Biochemist: The site on large ribosomal subunit protein uL29c, from fabids, is helical, with leucines and methionines interspersed among charged residues, many of them basic. How does a binder cover the greasy parts while accommodating all that charge?

The target sequence is: MSTQQINQEVVDLKGDLLMLLLQKSVRNEFKSSEFRRMRKRVARMLTVKREREIEEGINKRLSRKLDKKWKKSIVVRPPPSLKKLQEEEAAEAAKAEKAA

The starting design, a 93-residue minibinder, is: SERARRILRQMRRLLQQMGALDRRMSVVMQQIQITIAQIEFIRADRRRSREERNRIADQLYRILRQLDRRMHRLYRQYQQLSRQFDRLAAILM

Predicted starting complex, target first:
Amino acid sequence: MSTQQINQEVVDLKGDLLMLLLQKSVRNEFKSSEFRRMRKRVARMLTVKREREIEEGINKRLSRKLDKKWKKSIVVRPPPSLKKLQEEEAAEAAKAEKAA
Amino acid sequence: SERARRILRQMRRLLQQMGALDRRMSVVMQQIQITIAQIEFIRADRRRSREERNRIADQLYRILRQLDRRMHRLYRQYQQLSRQFDRLAAILM
């Protein structure tokens, strides 16, 4: 292998590395911003729920009792895409625990 | 050079796994937006009694909490893969 072939391979490897770094950086920046914005929306919605419970006199004991009843009746039927995602997430979690 | 190629392939596989998580997170995000819209709709629905509105809203808030927890778990898995990618990149630098 000539010196020129070795130099070309190093250039190719550095180019590949730079491309992967760029792809990762763009993905992370967008995802972090999206996640933070979603968290703010969810937190706002849950604050409104708590204010409604206080205003209507729902005590903590009754709220816990409703939570238990809801869990027992588990009648959450998400859209088909959510159901598929839940199945994939459960499989991924099991795989991660087995790999550990 | 063989070692460097192997590390680059693993970094590429990590990006693919992050892409899969990204797609799952996008679906969950859409479901969160739909659930929020449903909560806002039921809160404004004056045709229902207060008790009926509260009952439906409570169910939707529980769904929202479940989706929020799922989103957090997905994001932490995504961050874990991102850190693994960074560790491999550091070896090549």
């Amino acid at each position: 292998m000539s010196t020129q072939q070795i130099n070309q391979e190093v250039v190719d490897l550095k180019g590949d590395l730079l491309m992967l770094l760029l792809q990762k950086s763009v993905r992370n920046e967008f995802k972090s911003s999206e996640f933070r914005r979603m968290r703010k929306r969810v937190a706002r919605m849950l604050t409104v729920k708590r204010e409604r419970e206080i205003e209507e006199g729902i005590n903590k004991r009754l709220s816990r009792k409703l939570d238990k009843k809801w869990k027992k009746s588990i009648v959450v039927r998400p859209p088909p895409s959510l159901k598929k995602l839940q199945e994939e997430e459960a499989a991924e979690a099991a795989k991660a625990e087995k790999a550990a | 050079s063989e070692r460097a190629r192997r590390i680059l392939r693993q970094m590429r596989r990590l990006l693919q796994q992050m892409g899969a998580l990204d797609r799952r997170m996008s679906v969950v995000m859409q479901q969160i937006q739909i659930t929020i819209a449903q909560i806002e709709f039921i809160r404004a629905d004056r045709r229902r009694s207060r008790e009926e509105r509260n009952r439906i809203a409570d169910q939707l808030y529980r769904i929202l909490r479940q989706l929020d927890r799922r989103m957090h778990r997905l994001y932490r898995q995504y961050q874990q893969l991102s850190r693994q990618f960074d560790r491999l990149a550091a070896i090549l630098m």

Structural biologist: It lays two helices along the site. All structures and binding effects here are computed, and none is measured.

Biochemist: The first mutant has p.Arg65Leu and p.His72Gln, in binder helix 2. What happens?

Structural biologist: Arg65 lies against target Leu46, while His72 touches target Phe35 and hydrogen-bonds to Arg39. The mutant is a better predicted binder and becomes the current lead. Leu65 keeps its partner, and Gln72 keeps both without the hydrogen bond. Leucine plausibly suits a hydrophobic neighbor better than arginine does, though either mutation could be responsible.

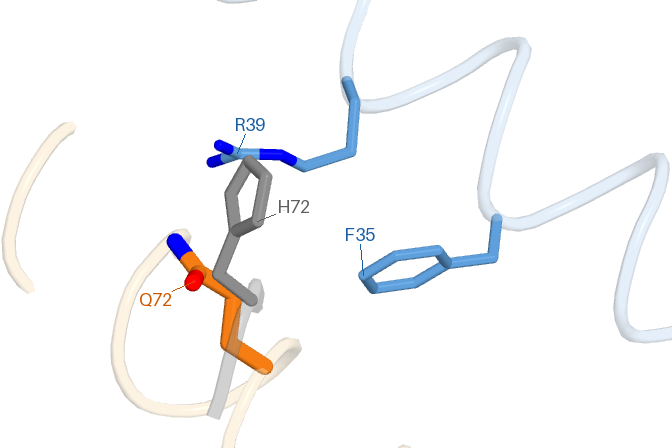
Binder p.His72Gln by target Phe35 and Arg39, with the old side chain gray, the new one orange and target residues blue. These views use one predicted model apiece and draw its polar contacts as dashes; the discussion ignores those that don't recur across predictions.

Biochemist: What about p.Met18Trp and p.Arg24Lys in helix 1, with p.Met93Phe at the C-terminus?

Structural biologist: Met18 rests on target Arg27, Arg24 grazes target Glu92, and Met93 grazes target Leu17 and Leu21. Predicted affinity decreases. Phe93 settles onto those leucines, but Lys24 has no stable partner and Trp18 switches to target Lys24. Binder Asp22 loses its salt bridge to target Arg27, perhaps disturbed by the bulky indole.

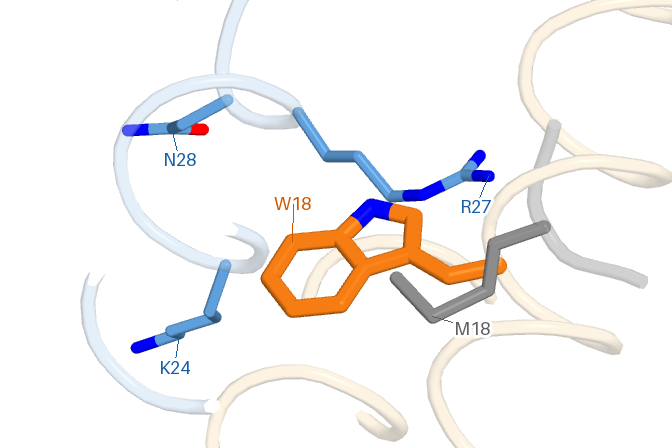
Binder p.Met18Trp with target Lys24, Arg27 and Asn28.

Biochemist: And p.Ser26Asp in helix 1 with p.Arg62Ala in helix 2?

Structural biologist: Ser26 brushes target Lys31, and Arg62 leans on target Trp70. The calculation favors the pair, making this the current lead. Asp26 forms a salt bridge with target Lys31, despite Glu34 nearby. Ala62 makes no lasting contact, while binder Asp58 pairs with target Arg52. Less positive charge may suit this basic target.

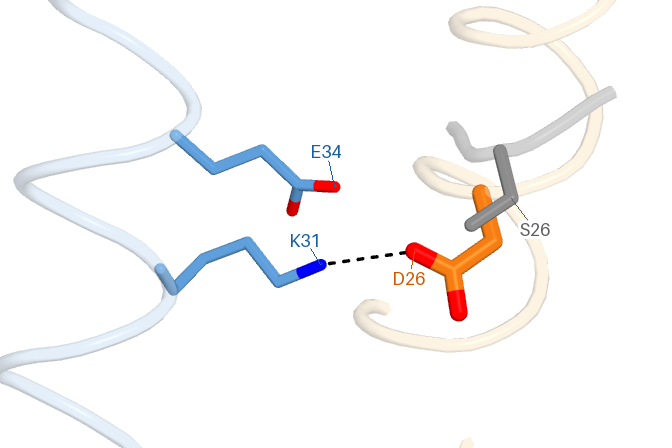
Binder p.Ser26Asp with target Lys31 and Glu34.

Biochemist: How do p.Gly19Ala in helix 1 and p.Gln72Asn fare?

Structural biologist: Gly19 just reaches target Arg27, and Gln72 lies along target Arg39. Predicted affinity is essentially unchanged, so the current lead stays. Ala19 remains marginal and Asn72 hydrogen-bonds to target Arg39, apparently an even trade for glutamine's packing.

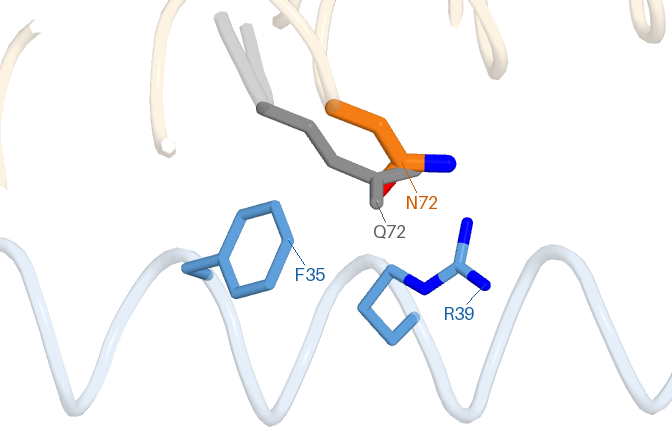
Binder p.Gln72Asn with target Phe35 and Arg39.

Biochemist: Take p.Met25Phe in helix 1 and p.Leu64Gln in helix 2.

Structural biologist: Met25 contacts target Lys31, and Leu64 covers target Val42 and Met45. This is a much poorer predicted binder. The pose shifts, and neither replacement holds a contact. A polar amide probably suits that hydrophobic patch badly, although the rigid phenyl ring could also contribute.

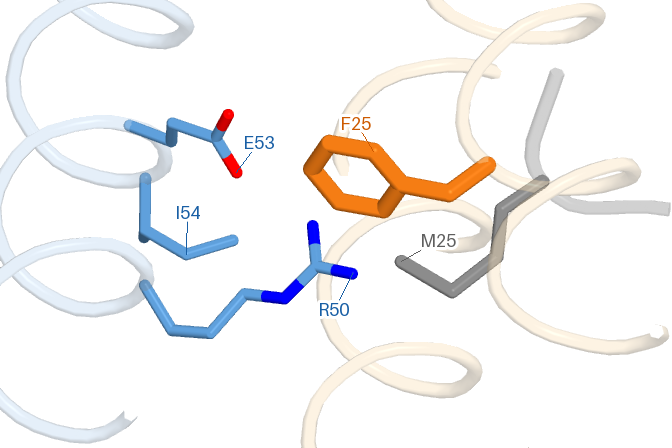
Binder p.Met25Phe with target Arg50, Glu53 and Ile54, the designs superimposed.

Biochemist: What of the helix 1 neighbors p.Gln31Trp and p.Ile32Ser?

Structural biologist: Gln31 has no regular partner, while Ile32 sits on target Met38. The calculation has no real preference. Ser32 still touches target Met38, and Trp31 reaches target Leu82 and Leu85. The larger residue might offset the smaller, or neither may matter much.

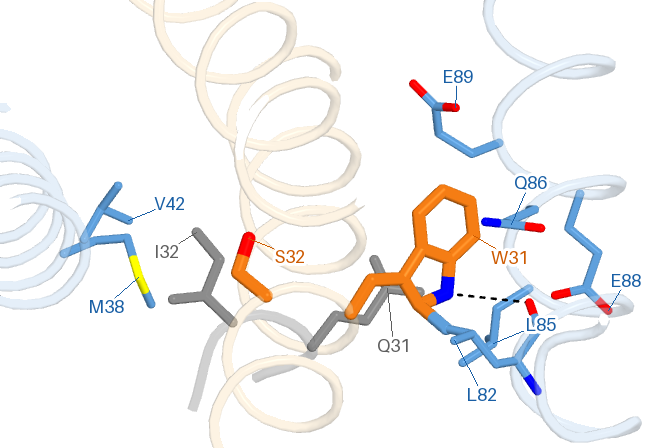
Binder p.Gln31Trp and p.Ile32Ser with target Met38, Val42, Leu82, Leu85, Gln86, Glu88 and Glu89.

Biochemist: And p.Glu40Gln in helix 1 with p.Phe85Tyr in helix 2?

Structural biologist: Glu40 skims target Met45, and Phe85 nestles among target Leu20, Leu21 and Lys24. The mutant is disfavored by the calculation. Gln40 stays peripheral. Tyr85 hydrogen-bonds to the backbone of target Leu20 but lets go of Leu21, and binder Leu15 loses target Leu20. Accommodating the hydroxyl may cost hydrophobic packing.

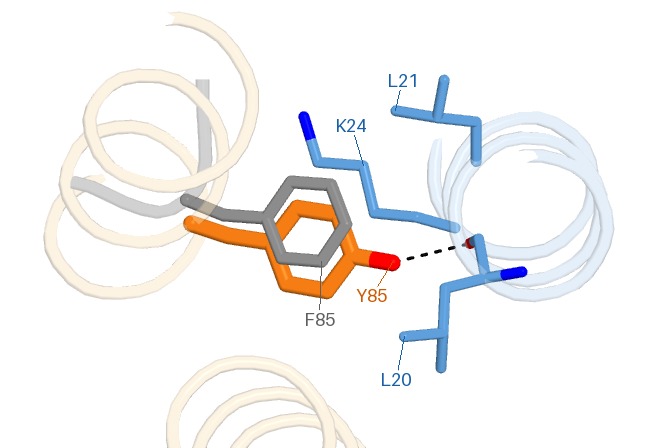
Binder p.Phe85Tyr with target Leu20, Leu21 and Lys24.

Biochemist: Consider p.Asp22Glu in helix 1 and p.Tyr78Asp in helix 2.

Structural biologist: Asp22 forms salt bridges with target Arg27 and Lys31. Tyr78 lies against both, hydrogen-bonding to target Asn28 and the Arg27 backbone. Together the mutations give a poorer predicted binder. Glu22 keeps only the Arg27 salt bridge, and Asp78 loses tyrosine's contacts. Aspartate is probably too short to replace the ring, however attractive its charge.

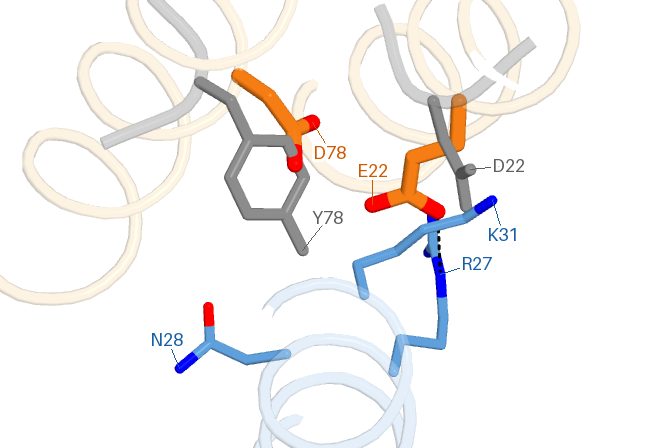
Binder p.Asp22Glu and p.Tyr78Asp with target Arg27, Asn28 and Lys31.

Biochemist: What comes of p.Arg24His, p.Asp26Trp and, in helix 2, p.Arg70Phe?

Structural biologist: Arg24 has no consistent partner, Asp26 pairs with target Lys31, and Arg70 touches target Glu89 and pairs with Glu92. Predicted affinity decreases. The binder shifts, with Trp26 against target Glu34 and His24 and Phe70 unengaged. Losing those salt bridges is a likely cause.

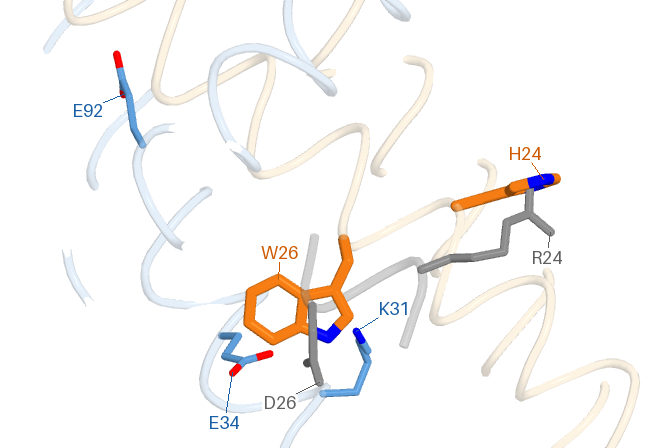
Binder p.Asp26Trp and p.Arg24His with target Lys31, Glu34 and Glu92.

Biochemist: Early in helix 1, what about p.Ala4Val and p.Leu8Trp?

Structural biologist: Ala4 hardly meets target Leu13, while Leu8 contacts target Leu13, Asp16 and Leu17. The predicted binding is comparable. Val4 makes no firm contact, and Trp8 exchanges target Leu13 for Leu20. Binder Met11 loses target Leu17, so the added bulk seems merely to redistribute packing.

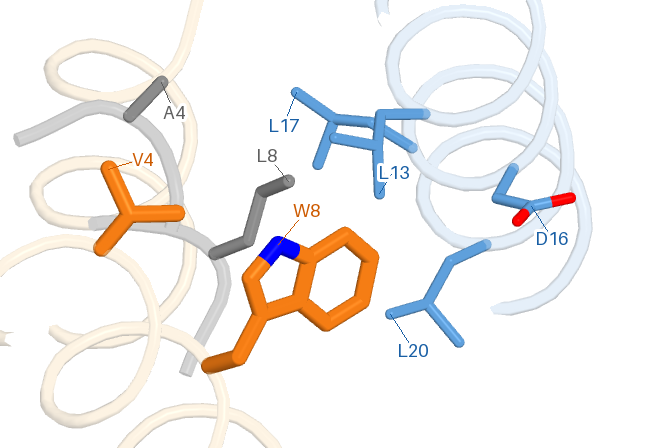
Binder p.Leu8Trp and p.Ala4Val with target Leu13, Asp16, Leu17 and Leu20.

Biochemist: And p.Arg5Ile with p.Ile36Leu, in the same helix?

Structural biologist: Arg5 makes a salt bridge with target Glu9, and Ile36 lies over target Arg41 and Met45. Predicted affinity holds about level. Leu36 keeps both partners, while Ile5 only skims target Glu9 and Leu13. That salt bridge appears dispensable, as exposed ones often are.

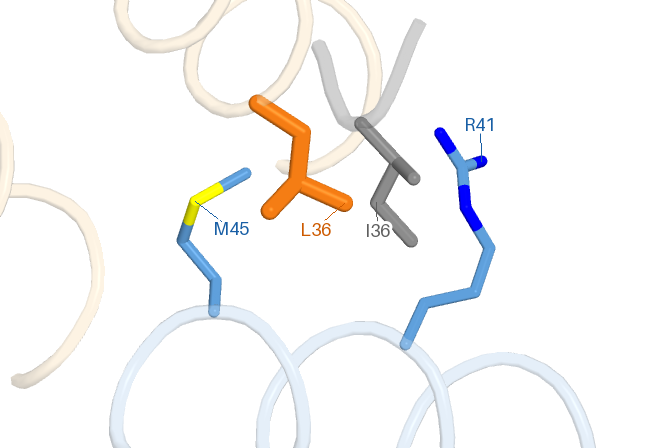
Binder p.Ile36Leu with target Arg41 and Met45.

Biochemist: How about p.Arg5Lys with p.Arg43Val, also in helix 1?

Structural biologist: Arg5 pairs with target Glu9, and Arg43 grazes target Val48. The mutant is neither favored nor disfavored by the calculation. Lys5 preserves the salt bridge and Val43 makes no sustained contact, suggesting some latitude at both positions.

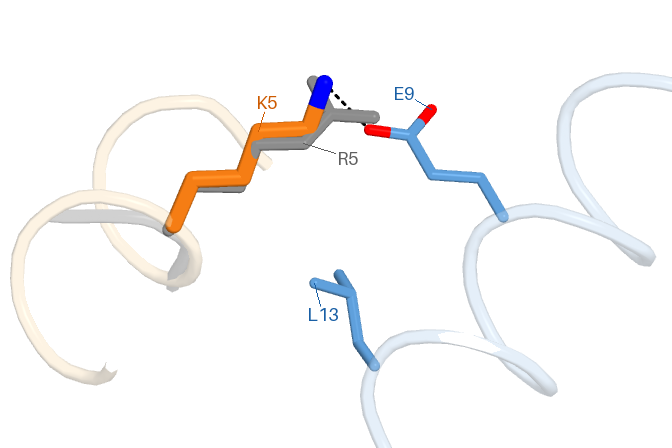
Binder p.Arg5Lys with target Glu9 and Leu13.

Biochemist: What do p.Gly19Glu and, in helix 2, p.Tyr75Trp do?

Structural biologist: Gly19 sits at the fringe of target Arg27, and Tyr75 covers target Ser32 and Phe35. This is an about equally good predicted binder, so the current lead stands. Glu19 gains a salt bridge to target Arg27, and Trp75 adds target Lys31 to tyrosine's partners. The contacts don't explain why no benefit follows.

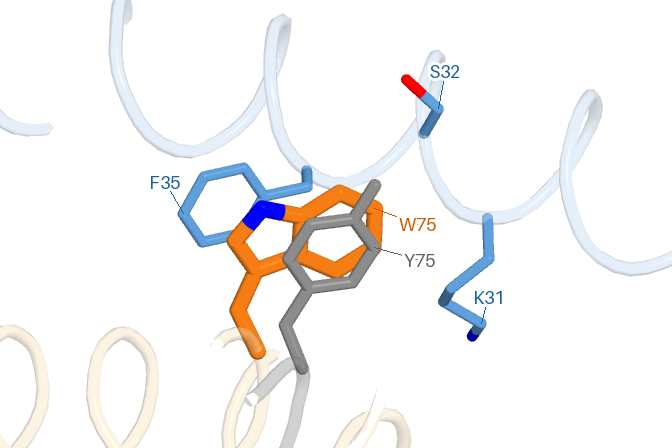
Binder p.Tyr75Trp with target Lys31, Ser32 and Phe35.

Biochemist: Now p.Asp22Glu, with p.Tyr61Phe and p.Gln72Lys in helix 2?

Structural biologist: Asp22 bridges target Arg27 and Lys31. Tyr61 lies on target Met45 and Lys49, hydrogen-bonding to the Met45 backbone, and Gln72 touches target Arg39. Predicted affinity increases, and this becomes the current lead. Glu22 pairs with target Arg27 and rests on Lys31, Phe61 keeps the packing without the hydrogen bond, and Lys72 lies against target Arg39 despite their like charges. The contacts offer no clear reason for the gain. Glu22 appearing here does point toward p.Tyr78Asp as the earlier liability.

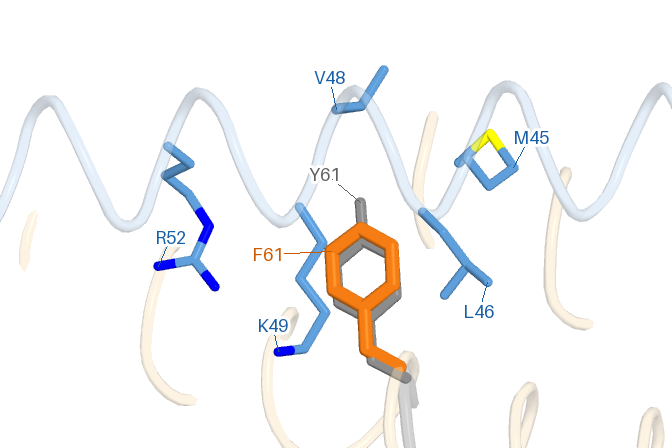
Binder p.Tyr61Phe with target Met45, Leu46, Val48, Lys49 and Arg52.

Biochemist: Suppose we combine p.Glu22Asp, p.Asp26Arg and p.Lys72Asp.

Structural biologist: Glu22 pairs with target Arg27, Asp26 pairs with target Lys31, and Lys72 adjoins target Arg39. The calculation strongly disfavors this mutant. Asp72 gains a salt bridge to target Arg39, and Arg26 pairs with target Glu34 and touches Phe30, but Asp22 only brushes target Lys31. Earlier leads tolerate Asp22, so I suspect the charge reversals, perhaps because Arg26 abandons target Lys31.

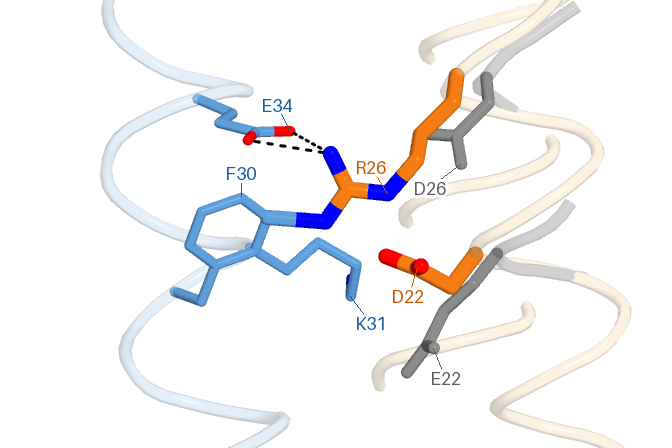
Binder p.Asp26Arg and p.Glu22Asp with target Phe30, Lys31 and Glu34, the designs superimposed.

Biochemist: And p.Ile32Lys with p.Arg43Tyr?

Structural biologist: Ile32 contacts target Met38, and Arg43 contacts target Val48. Predicted affinity decreases sharply. No reliable binding arrangement emerges, so new contacts cannot be assigned. Serine is tolerated at binder position 32, but burying a charge against methionine may be too costly. Tyr43 could also contribute.

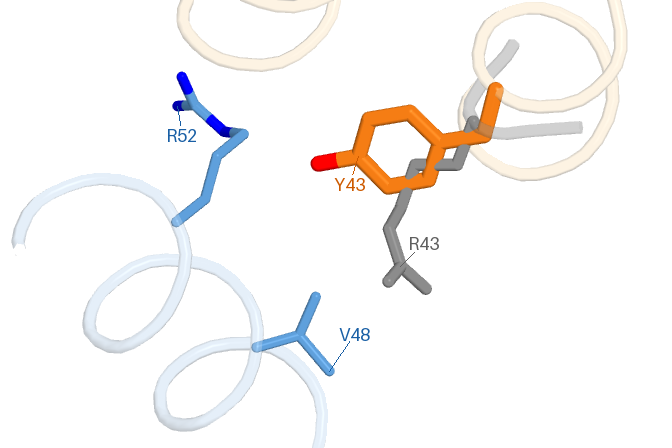
Binder p.Arg43Tyr with target Val48 and Arg52, the designs superimposed.

Biochemist: What about p.Arg50Lys and p.Tyr75Asp, both in helix 2?

Structural biologist: Arg50 skims target Glu55 and Asn59. Tyr75 covers target Phe35 and Ser32, hydrogen-bonding to the serine. The result is a far poorer predicted binder. Lys50 has no stable partner, and Asp75 retains only target Phe35. Since tryptophan is tolerated there, replacing an aromatic ring with a small charged group is the likelier cause.

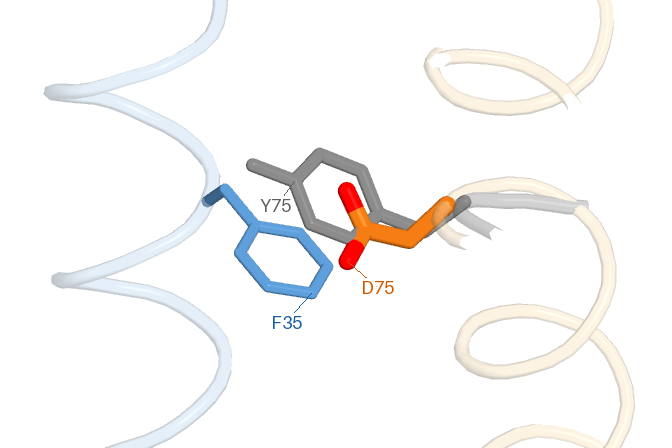
Binder p.Tyr75Asp with target Phe35, the designs superimposed.

Biochemist: Which design comes out best overall?

Structural biologist: The current lead, a far better predicted binder than the start, with a confidently modelled interface. It carries p.Asp22Glu, p.Ser26Asp, p.Tyr61Phe, p.Arg62Ala, p.Arg65Leu and p.His72Lys.

Its sequence is: SERARRILRQMRRLLQQMGALERRMDVVMQQIQITIAQIEFIRADRRRSREERNRIADQLFAILLQLDRRMKRLYRQYQQLSRQFDRLAAILM

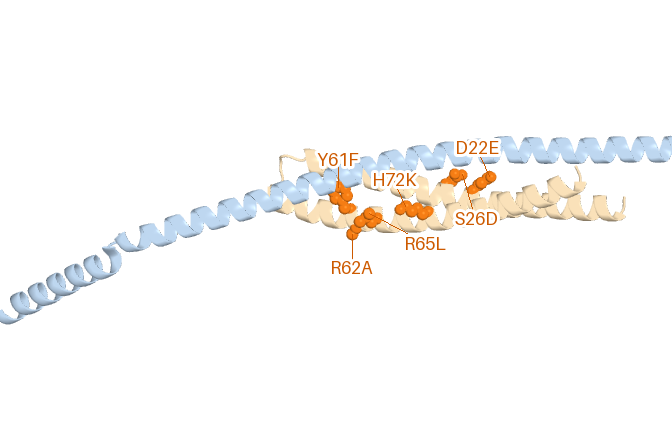
The final complex, with the target pale blue, the binder pale orange and side chains that differ from the start as orange spheres.

Biochemist: So what does this target want from a binder?

Structural biologist: The predictions favor a hydrophobic strip edged with acids. Binder Phe85 covers target Leu20 and Leu21, Met29 and Ile32 cover target Met38, and Phe61, Leu64 and Leu65 cover target Met45 and Leu46. Aromatics suit binder position 75, over target Phe35, and position 78, by target Asn28 and Lys31. Acids at binder positions 22, 26, 58, 68 and 86 meet target Arg27, Lys31, Arg52, Arg39 and Lys24, respectively.

Because the mutations come in groups, individual preferences remain inferences. The calculations argue against aspartate at binder positions 75 and 78, glutamine at 64, lysine at 32, tyrosine at 85, and tryptophan or arginine at 26. They favor keeping the packing intact, since an extra salt bridge or hydrogen bond does not reliably raise predicted affinity.